A Nanobody at the Surface of an Rrf2 Family Regulator

The target was an Rrf2 family transcriptional regulator from Phycisphaerae: MRLGRASSYAIFATAHLAQHMNGKPIQGRDIAEACGVPAGHLLKILQQLVRAQILSSERGPAGGFLLRKGARDITLLEIVEAIDGPISGDLQLRKVADEKEPTRRRLELTCRQVANHTRDVLRKADIAQLAGLR

The starting design was a nanobody: QVQLVESGGGSVQAGGSLRLSCAASGSTFGIILMGWYRQAPGKQRELVAAILRNGYPGYADFVKGRFTISRDNAKNTVYLQMNSLKPEDTAVYYCKAYKLKDDDPHQVESYWGQGTQVTVSS

In silico complex, binder last:
């Protein structure tokens, strides 16, 4: 499994916010410039993080985006799932296959184990660690 | 809807200490971030320190460990302990709060206090 491009940008943008002081909002264009991505793409990502209550926003010319909670309380898991949806081991097989077939059952078990391990790793990683903050 | 009242300003000799307080009243539910800004004569207002509701603090570089921000959630009050004060710290200090909007909790609006004067003599 690899992180999607949008999830990677979301993690970098959140770390940038954490590194550059949470006392005032940072404008989306400034975050996009720091991340090296087009502003329109990053704005959509930032809005997803706002909907997930990882960030908040302030409107107006002095406005922008801010962390809604401390960097230590923001996990990589919640960022990835806010952008890409829940990490699950669900198979992409159509229901024409017998649900009791032994190969299908073994594959389902393995996929759920992979998903669970991935979630555990991402749950233990937080923005403070990535941003080099205490 | 939110009223911020600063106190604790005054005059002190260089090397001295002051503790500022900012009490929030009114519709204080939903305040997620409170902090201090300062404005010296002829200069723009600048961030000094801020603290999230969960106690996570942030400081401007010029603070260099001299100031400590803290909060008492039961009193809706934040404090700025200012130690090793320098004449350059002379300014009006303003409290600012960011509150989640009642009708859209994804967004914040901000409120300012009236300010309290801090004067540090050589």
């Amino acid at each position: 499994m690899r992180l999607g491009r949008a999830s990677s940008y979301a993690i970098f943008a959140t770390a940038h916010l954490a590194q550059h002081m949470n006392g005032k909002p940072i404008q989306g264009r400034d975050i996009a410039e720091a991340c090296g991505v087009p502003a329109g793409h990053l704005l959509k990502i930032l809005q997803q993080l706002v909907r997930a209550q990882i960030l908040s926003s302030e409107r107006g010319p002095a406005g922008g985006f801010l962390l809604r909670k401390g960097a230590r309380d923001i996990t990589l898991l919640e960022i990835v799932e806010a952008i890409d949806g829940p990490i699950s081991g669900d198979l992409q097989l159509r229901k024409v296959a017998d649900e009791k077939e032994p190969t299908r059952r073994r594959l389902e078990l393995t996929c759920r184990q992979v998903a669970n391990h991935t979630r555990d790793v991402l749950r233990k990683a937080d923005i403070a660690q990535l941003a080099g903050l205490r | 809807q939110v009223q911020l009242v600063e106190s604790g300003g005054g005059s002190v000799q260089a090397g001295g200490s002051l503790r500022l307080s900012c009490a929030a009243s009114g519709s204080t539910f939903g305040i997620i971030l409170m902090g201090w800004y300062r404005q010296a004569p002829g200069k723009q207002r600048e961030l000094v320190a801020a603290i999230l509701r969960n106690g996570y603090p942030g400081y401007a570089d010029f603070v260099k460990g001299r100031f400590t921000i803290s909060r008492d959630n039961a009193k809706n009050t934040v404090y700025l302990q200012m130690n090793s004060l320098k004449p350059e710290d002379t300014a009006v200090y303003y409290c600012k709060a960011y509150k989640l909007k009642d009708d859209d909790p994804h967004q914040v609006e901000s409120y300012w206090g009236q300010g309290t004067q801090v004067t540090v003599s050589s």

All structures and outcomes here were computed, not measured in a laboratory. Numbering runs sequentially along each chain, without an antibody scheme.

At the start, the binder's CDR3 lay along a target strand, with His106 and Val108 hydrogen-bonded, backbone to backbone, to the target's Ser57. Beside them, binder Gln107 and Ser110 bonded to target Arg59 and Glu58, respectively. CDR1, CDR2 and framework residues gathered around the target's loop at Gly23, while CDR2 also reached the target's Lys69, Gly70 and Asp73.

1. Histidine in place of the binder's Tyr56, with lysine in place of Pro105, was predicted to bind more avidly than the starting design. Position 56 moved from target Gly70 to Leu133, while Lys105 lost the backbone bond that proline had made to target Arg68. Binder Asn54 also lost its bond, but Ile32, Leu33 and Leu52 settled against the target's Leu66 and Leu67. This added hydrophobic contact may explain the gain. Both mutations were carried forward.

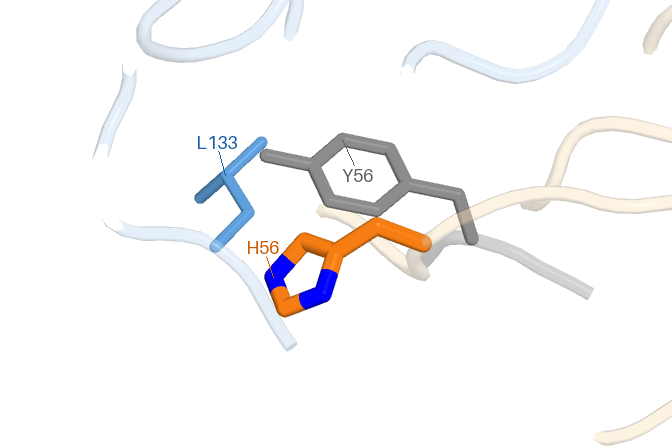
Histidine in place of Tyr56 near target Leu133, with the old binder laid onto the new pose, the old side chain gray, the new one orange and the target blue. In every panel, a dashed line is a polar contact in that particular model; the text follows the consensus of the predictions, so the two can differ.

2. Against the best design so far, leucine in place of Gly58 with phenylalanine in place of Tyr98 likely lost heavily on binding. Binder Gly58 had grazed target Asn22, and Tyr98 had rested on target Pro25 and Glu58. The variant could not be placed reliably, so no new contacts explained the loss.

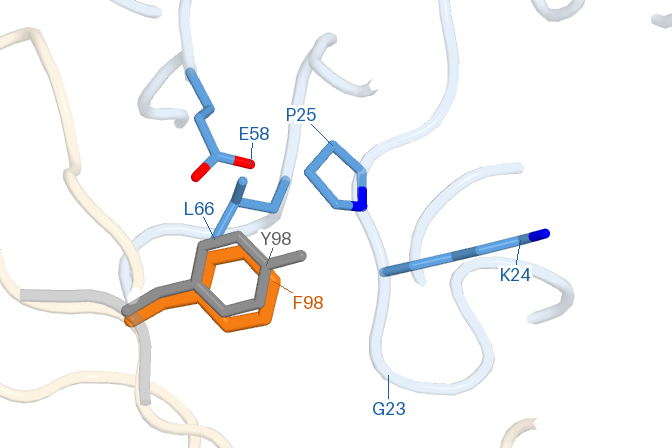
Phenylalanine in place of Tyr98, with target Gly23, Pro25, Glu58 and Leu66.

3. For asparagine in place of Gly55 and tyrosine in place of Gly58, the predicted outcome was a loss. Asn55 found no lasting partner, whereas Tyr58 covered the target's Met21 to Gly23. Two hydrogen bonds returned, but binder Leu52 left target Met21 and Leu67, and Val108 left target Leu66. The new bulk may have displaced more useful hydrophobic packing.

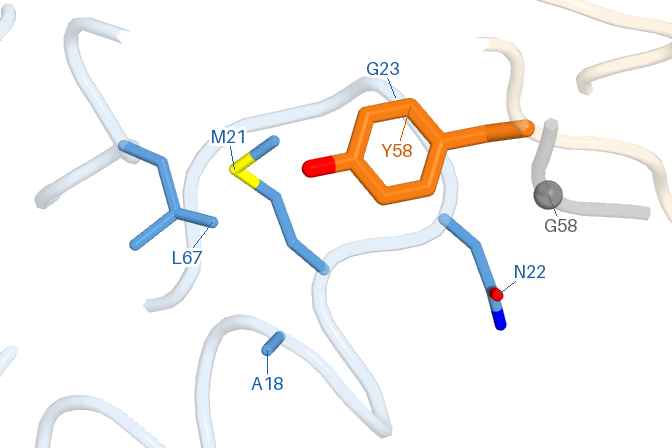
Tyrosine in place of Gly58, beside target Met21, Asn22 and Gly23.

4. With alanine in place of Ile32 and arginine in place of Tyr59, binding was expected to be far weaker than in the best design so far. No dependable pose emerged. Ile32 had lain against target Leu66, while Tyr59 only brushed target Asn22, making the shortened hydrophobic side chain a plausible but unproven cause.

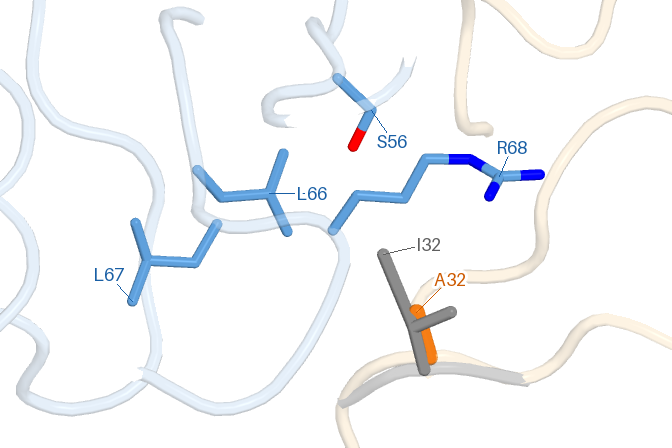
Alanine in place of Ile32, with target Leu66, Leu67 and Arg68.

5. Leucine in place of Tyr59 and glutamate in place of Gln107 amounted to a neutral change in predicted binding. Leu59 stayed marginal. Glu107 turned a hydrogen bond with target Arg59 into a salt bridge, while binder Val108 lost contact with target Leu66. Charge pairs often yield little when they compete with water, as may have happened here. Neither mutation was kept.

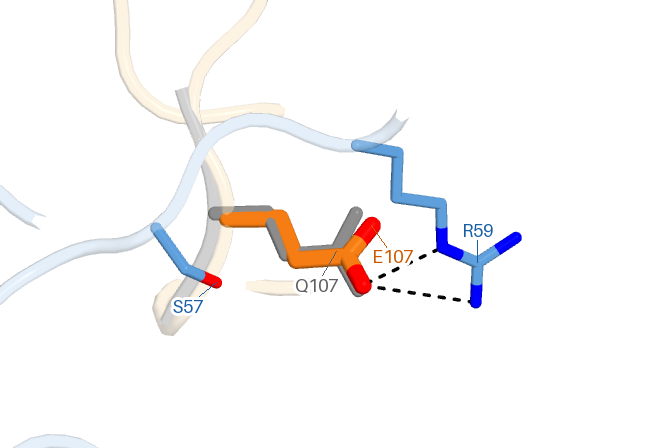
Glutamate in place of Gln107, near target Ser57 and Arg59.

6. With tyrosine in place of Leu52 and glutamine in place of Asn54, predicted binding improved. Leu52 had touched target Met21 and Leu67; tyrosine kept both, spread across Arg68 to Gly70 and bonded to the Leu67 backbone. Gln54 remained peripheral, so the broad ring was the likelier contributor. Binder Ile32 shifted from target Leu66 to Arg68, and Tyr98 gained Leu66 and a bond to the target's Gly23 backbone. This became the best design so far.

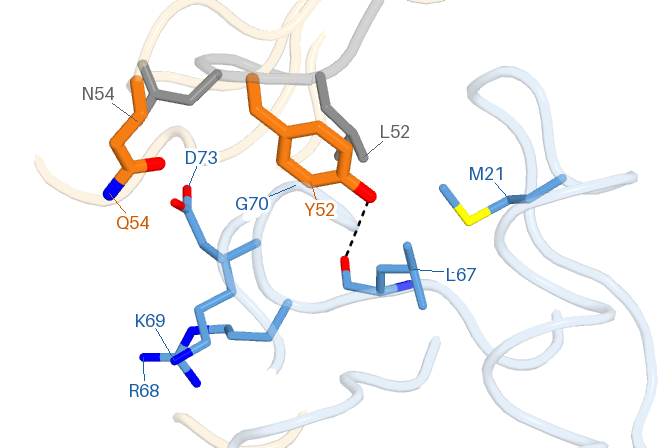
Tyrosine in place of Leu52 and glutamine in place of Asn54, with target Met21, Leu67 to Gly70 and Asp73.

7. The mutant with arginine in place of Gln107 and aspartate in place of Ser110 was predicted to bind far less avidly. Arg107 stood close to the target's positive Arg59. Asp110 faced the target's negative Glu58 and lost both hydrogen bonds that serine had made to it. Repulsion at either site, or both, probably drove the loss.

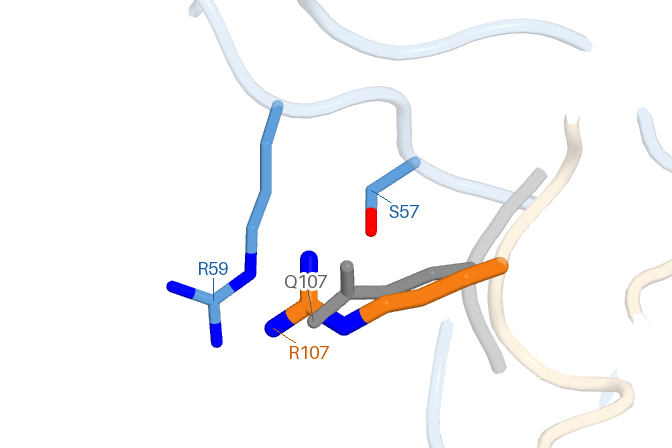
Arginine in place of Gln107, with target Ser57 and Arg59.

8. Against the best design so far, serine in place of Tyr59 with proline in place of Ser110 likely tied on binding. Ser59 scarcely reached target Asn22. Proline, which cannot donate a hydrogen bond, simply leaned on target Glu58, and binder Tyr98 switched its bond from target Gly23 to that glutamate. Serine's bonds thus seemed replaceable. The pair was not retained.

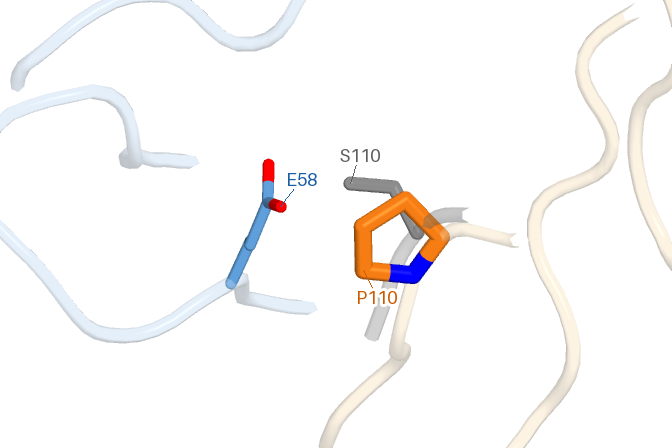
Proline in place of Ser110, beside target Glu58.

9. For phenylalanine in place of Tyr98 and threonine in place of Gln107, the computed outcome was a wash, and neither was kept. Phe98 lost the bond to target Gly23 but preserved the contacts with Pro25, Glu58 and Leu66, suggesting that the hydroxyl was dispensable. The shorter Thr107 withdrew from target Arg59. In hindsight, Leu58 was the stronger suspect in step 2, although the background had differed.

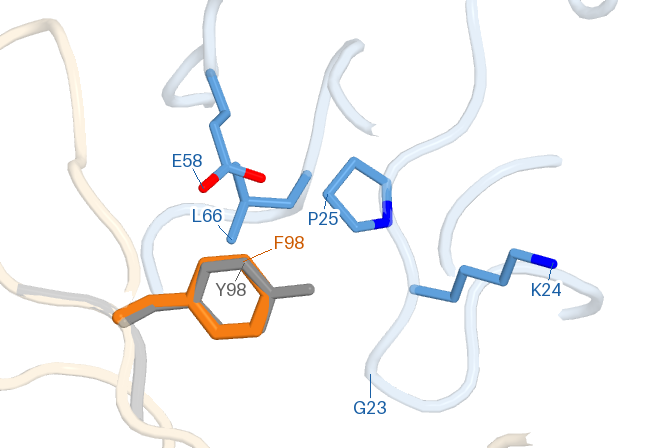
Phenylalanine in place of Tyr98, among target Gly23, Pro25, Glu58 and Leu66.

10. With phenylalanine in place of both Tyr52 and Tyr59, binding was expected to be on par with the best design so far. Phe52 gave up target Arg68 and the bond to Leu67 but still covered Met21, Leu67, Lys69 and Gly70. Phe59 hardly met the target. The ring at 52 apparently mattered more than its hydroxyl. Both tyrosines stayed.

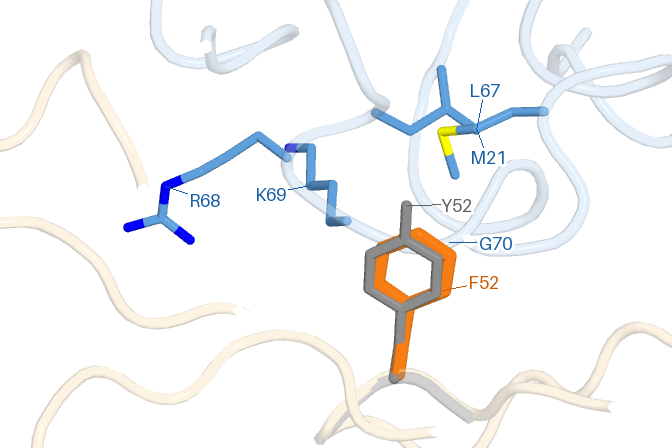
Phenylalanine in place of Tyr52, with target Met21 and Leu67 to Gly70.

11. Proline in place of Leu33 and leucine in place of Tyr52 amounted to a large downgrade in predicted binding. Pro33 kept target Gly23 and added Leu66, but Leu52 only skimmed the surface that tyrosine had covered. Binder Tyr98 and Ser110 each lost a hydrogen bond, though Gln107 gained one. Removing the ring probably hurt, and proline may also have strained CDR1.

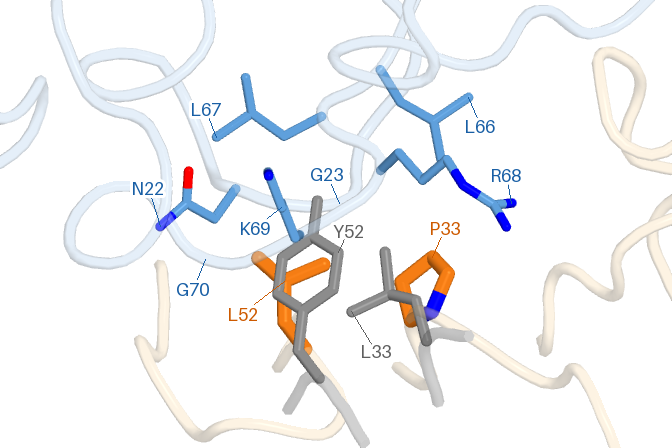
Leucine in place of Tyr52 and proline in place of Leu33, with target Gly23 and Leu66 to Gly70.

12. With tyrosine in place of His56 and threonine in place of His106, predicted binding improved. His56 had by then rested on target Arg72; the restored tyrosine spanned Gly70, Ala71 and Arg72. Thr106 lost histidine's bond to target Val50 and its contact with Arg51, yet kept the Val50 packing and the backbone pairing with Ser57. The wider aromatic contact may have supplied the gain, though neither mutation was tested alone. Both were carried forward.

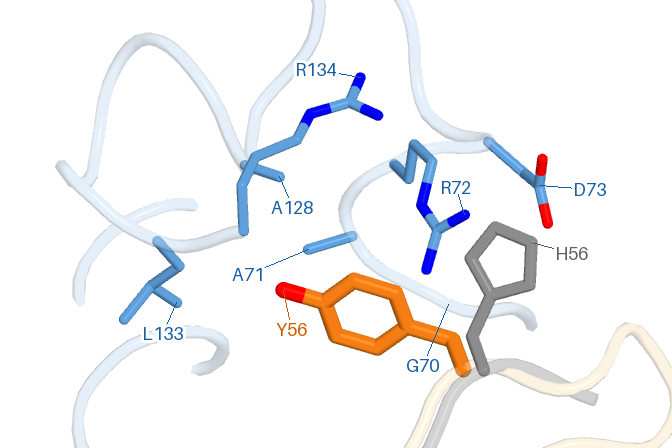
Tyrosine in place of His56, near target Gly70, Ala71 and Arg72.

13. The mutant with valine in place of Ile32 and serine in place of Tyr52 was predicted to bind far less avidly than the best design so far. It had no trustworthy pose. Both mutations shrank side chains that had met target Arg68, and serine could hardly have replaced the ring's broad cover.

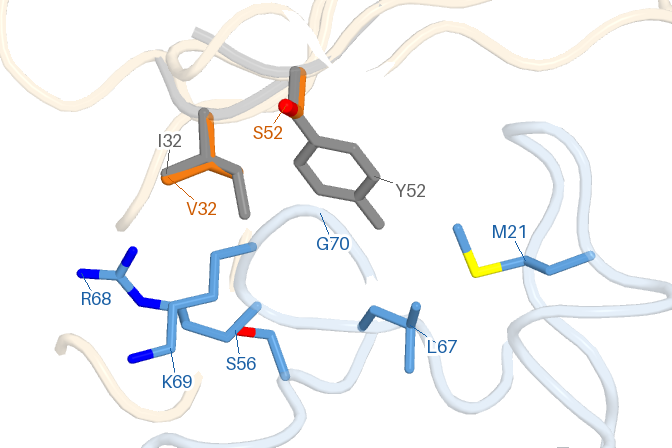
Serine in place of Tyr52 and valine in place of Ile32, laid onto the earlier pose, with target Met21 and Leu67 to Gly70.

14. Against the best design so far, alanine in place of Ile32 with asparagine in place of Glu109 likely lost by a wide margin. Again the binder's placement was uncertain. Glu109 had only grazed target Glu58, so suspicion fell more on removing the isoleucine that lay against target Arg68.

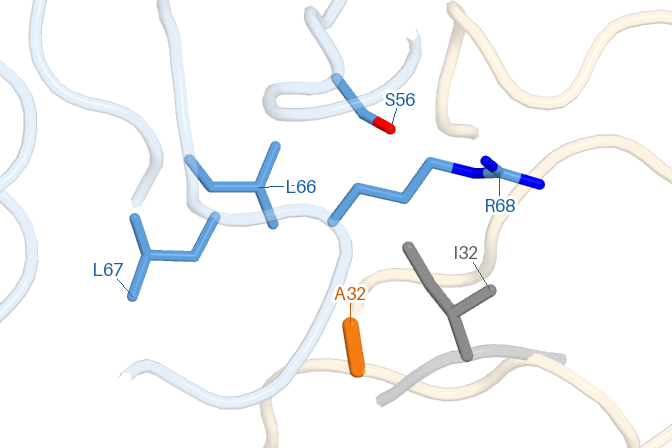
Alanine in place of Ile32, with target Ser56 and Leu66 to Arg68.

15. For valine in place of both Ile32 and Glu109, the predicted outcome was a large loss. Val32, just one carbon shorter, scarcely reached target Arg68, while position 109 remained marginal. Isoleucine's reach may have been important, but this small contact change did not fully explain the drop, and a role for Glu109 remained possible.

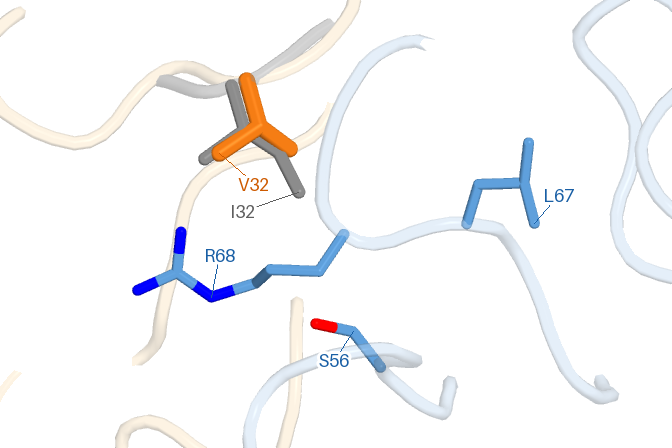
Valine in place of Ile32, near target Ser56, Leu67 and Arg68.

16. With histidine in place of Tyr59 and leucine in place of Thr106, binding was expected to match the best design so far. His59 still only brushed target Asn22. Leu106 added target Arg51 to the Val50 contact and kept the backbone pairing with Ser57, so extra bulk seemed to offer little. Neither was adopted.

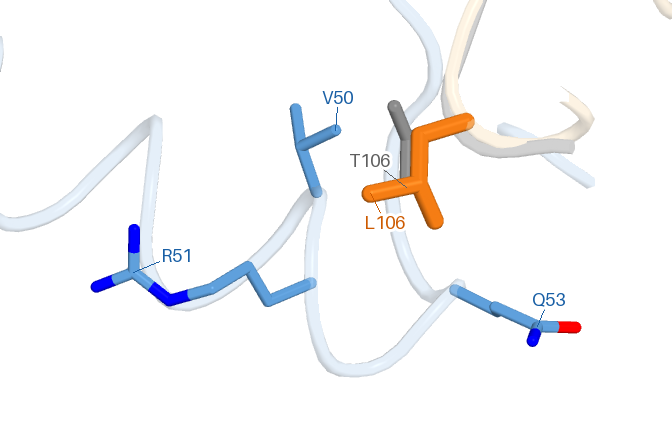
Leucine in place of Thr106, beside target Val50, Arg51 and Gln53.

17. Asparagine in place of Thr106 and tyrosine in place of Gln107 were together neutral for predicted binding, and were set aside. Asn106 reproduced threonine's contacts. Tyr107 traded the hydrogen bond to target Arg59 for packing against Ser57 and Arg59, and binder Ser110 lost a backbone bond. The strand pairing, which uses main-chain atoms, probably accounted for this tolerance.

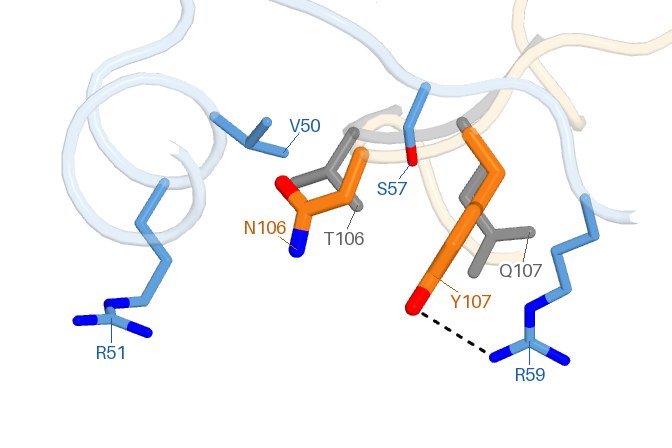
Asparagine in place of Thr106 and tyrosine in place of Gln107, with target Val50, Arg51, Ser57 and Arg59.

18. With leucine in place of Tyr52 and arginine in place of Lys96, predicted binding deteriorated sharply. Arg96 formed a new salt bridge with target Glu58, but Leu52 retained only target Met21. Binder Ile32 also left target Arg68, and Tyr98 left target Leu66. As in step 11, losing the ring appeared to loosen neighbouring contacts.

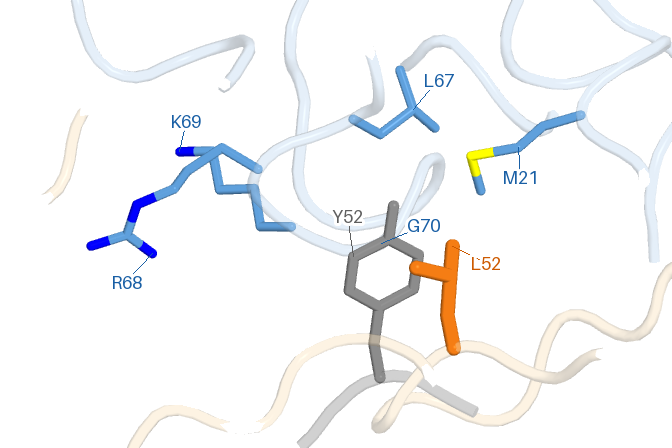
Leucine in place of Tyr52, with target Met21 and Leu67 to Gly70.

The best design overall came from step 12. It differed from the start by Tyr52, Gln54, Lys105 and Thr106, and was predicted to bind far better, with a confidently modelled interface.

Its sequence was: QVQLVESGGGSVQAGGSLRLSCAASGSTFGIILMGWYRQAPGKQRELVAAIYRQGYPGYADFVKGRFTISRDNAKNTVYLQMNSLKPEDTAVYYCKAYKLKDDDKTQVESYWGQGTQVTVSS

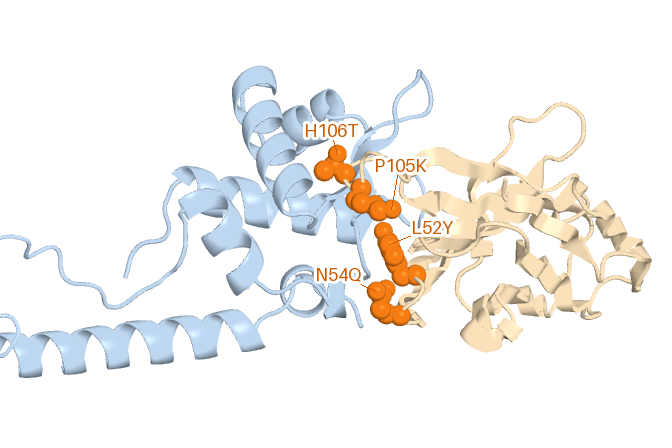
The final complex, with the target pale blue, the binder pale orange and the side chains that differ from the start as orange spheres.

For this target, the predictions favored an aromatic ring at binder position 52, tyrosine or phenylalanine, spread over target Met21 and Leu67 to Gly70. They also favored isoleucine at binder 32 against target Arg68, an aromatic at 98 over target Pro25, Glu58 and Leu66, and, in the final setting, tyrosine at 56. Binder 106 and 108 supplied backbone pairing with target Ser57, while 59, 106 and 107 accepted varied side chains, and 110 accepted serine or proline.

The predictions disfavored smaller residues at binder 32 or 52, bulk in place of binder Gly58, and like charges facing target Glu58 and Arg59. Because mutations came in pairs, these preferences remained inferences, but broad packing accompanied the predicted gains, whereas added salt bridges did not.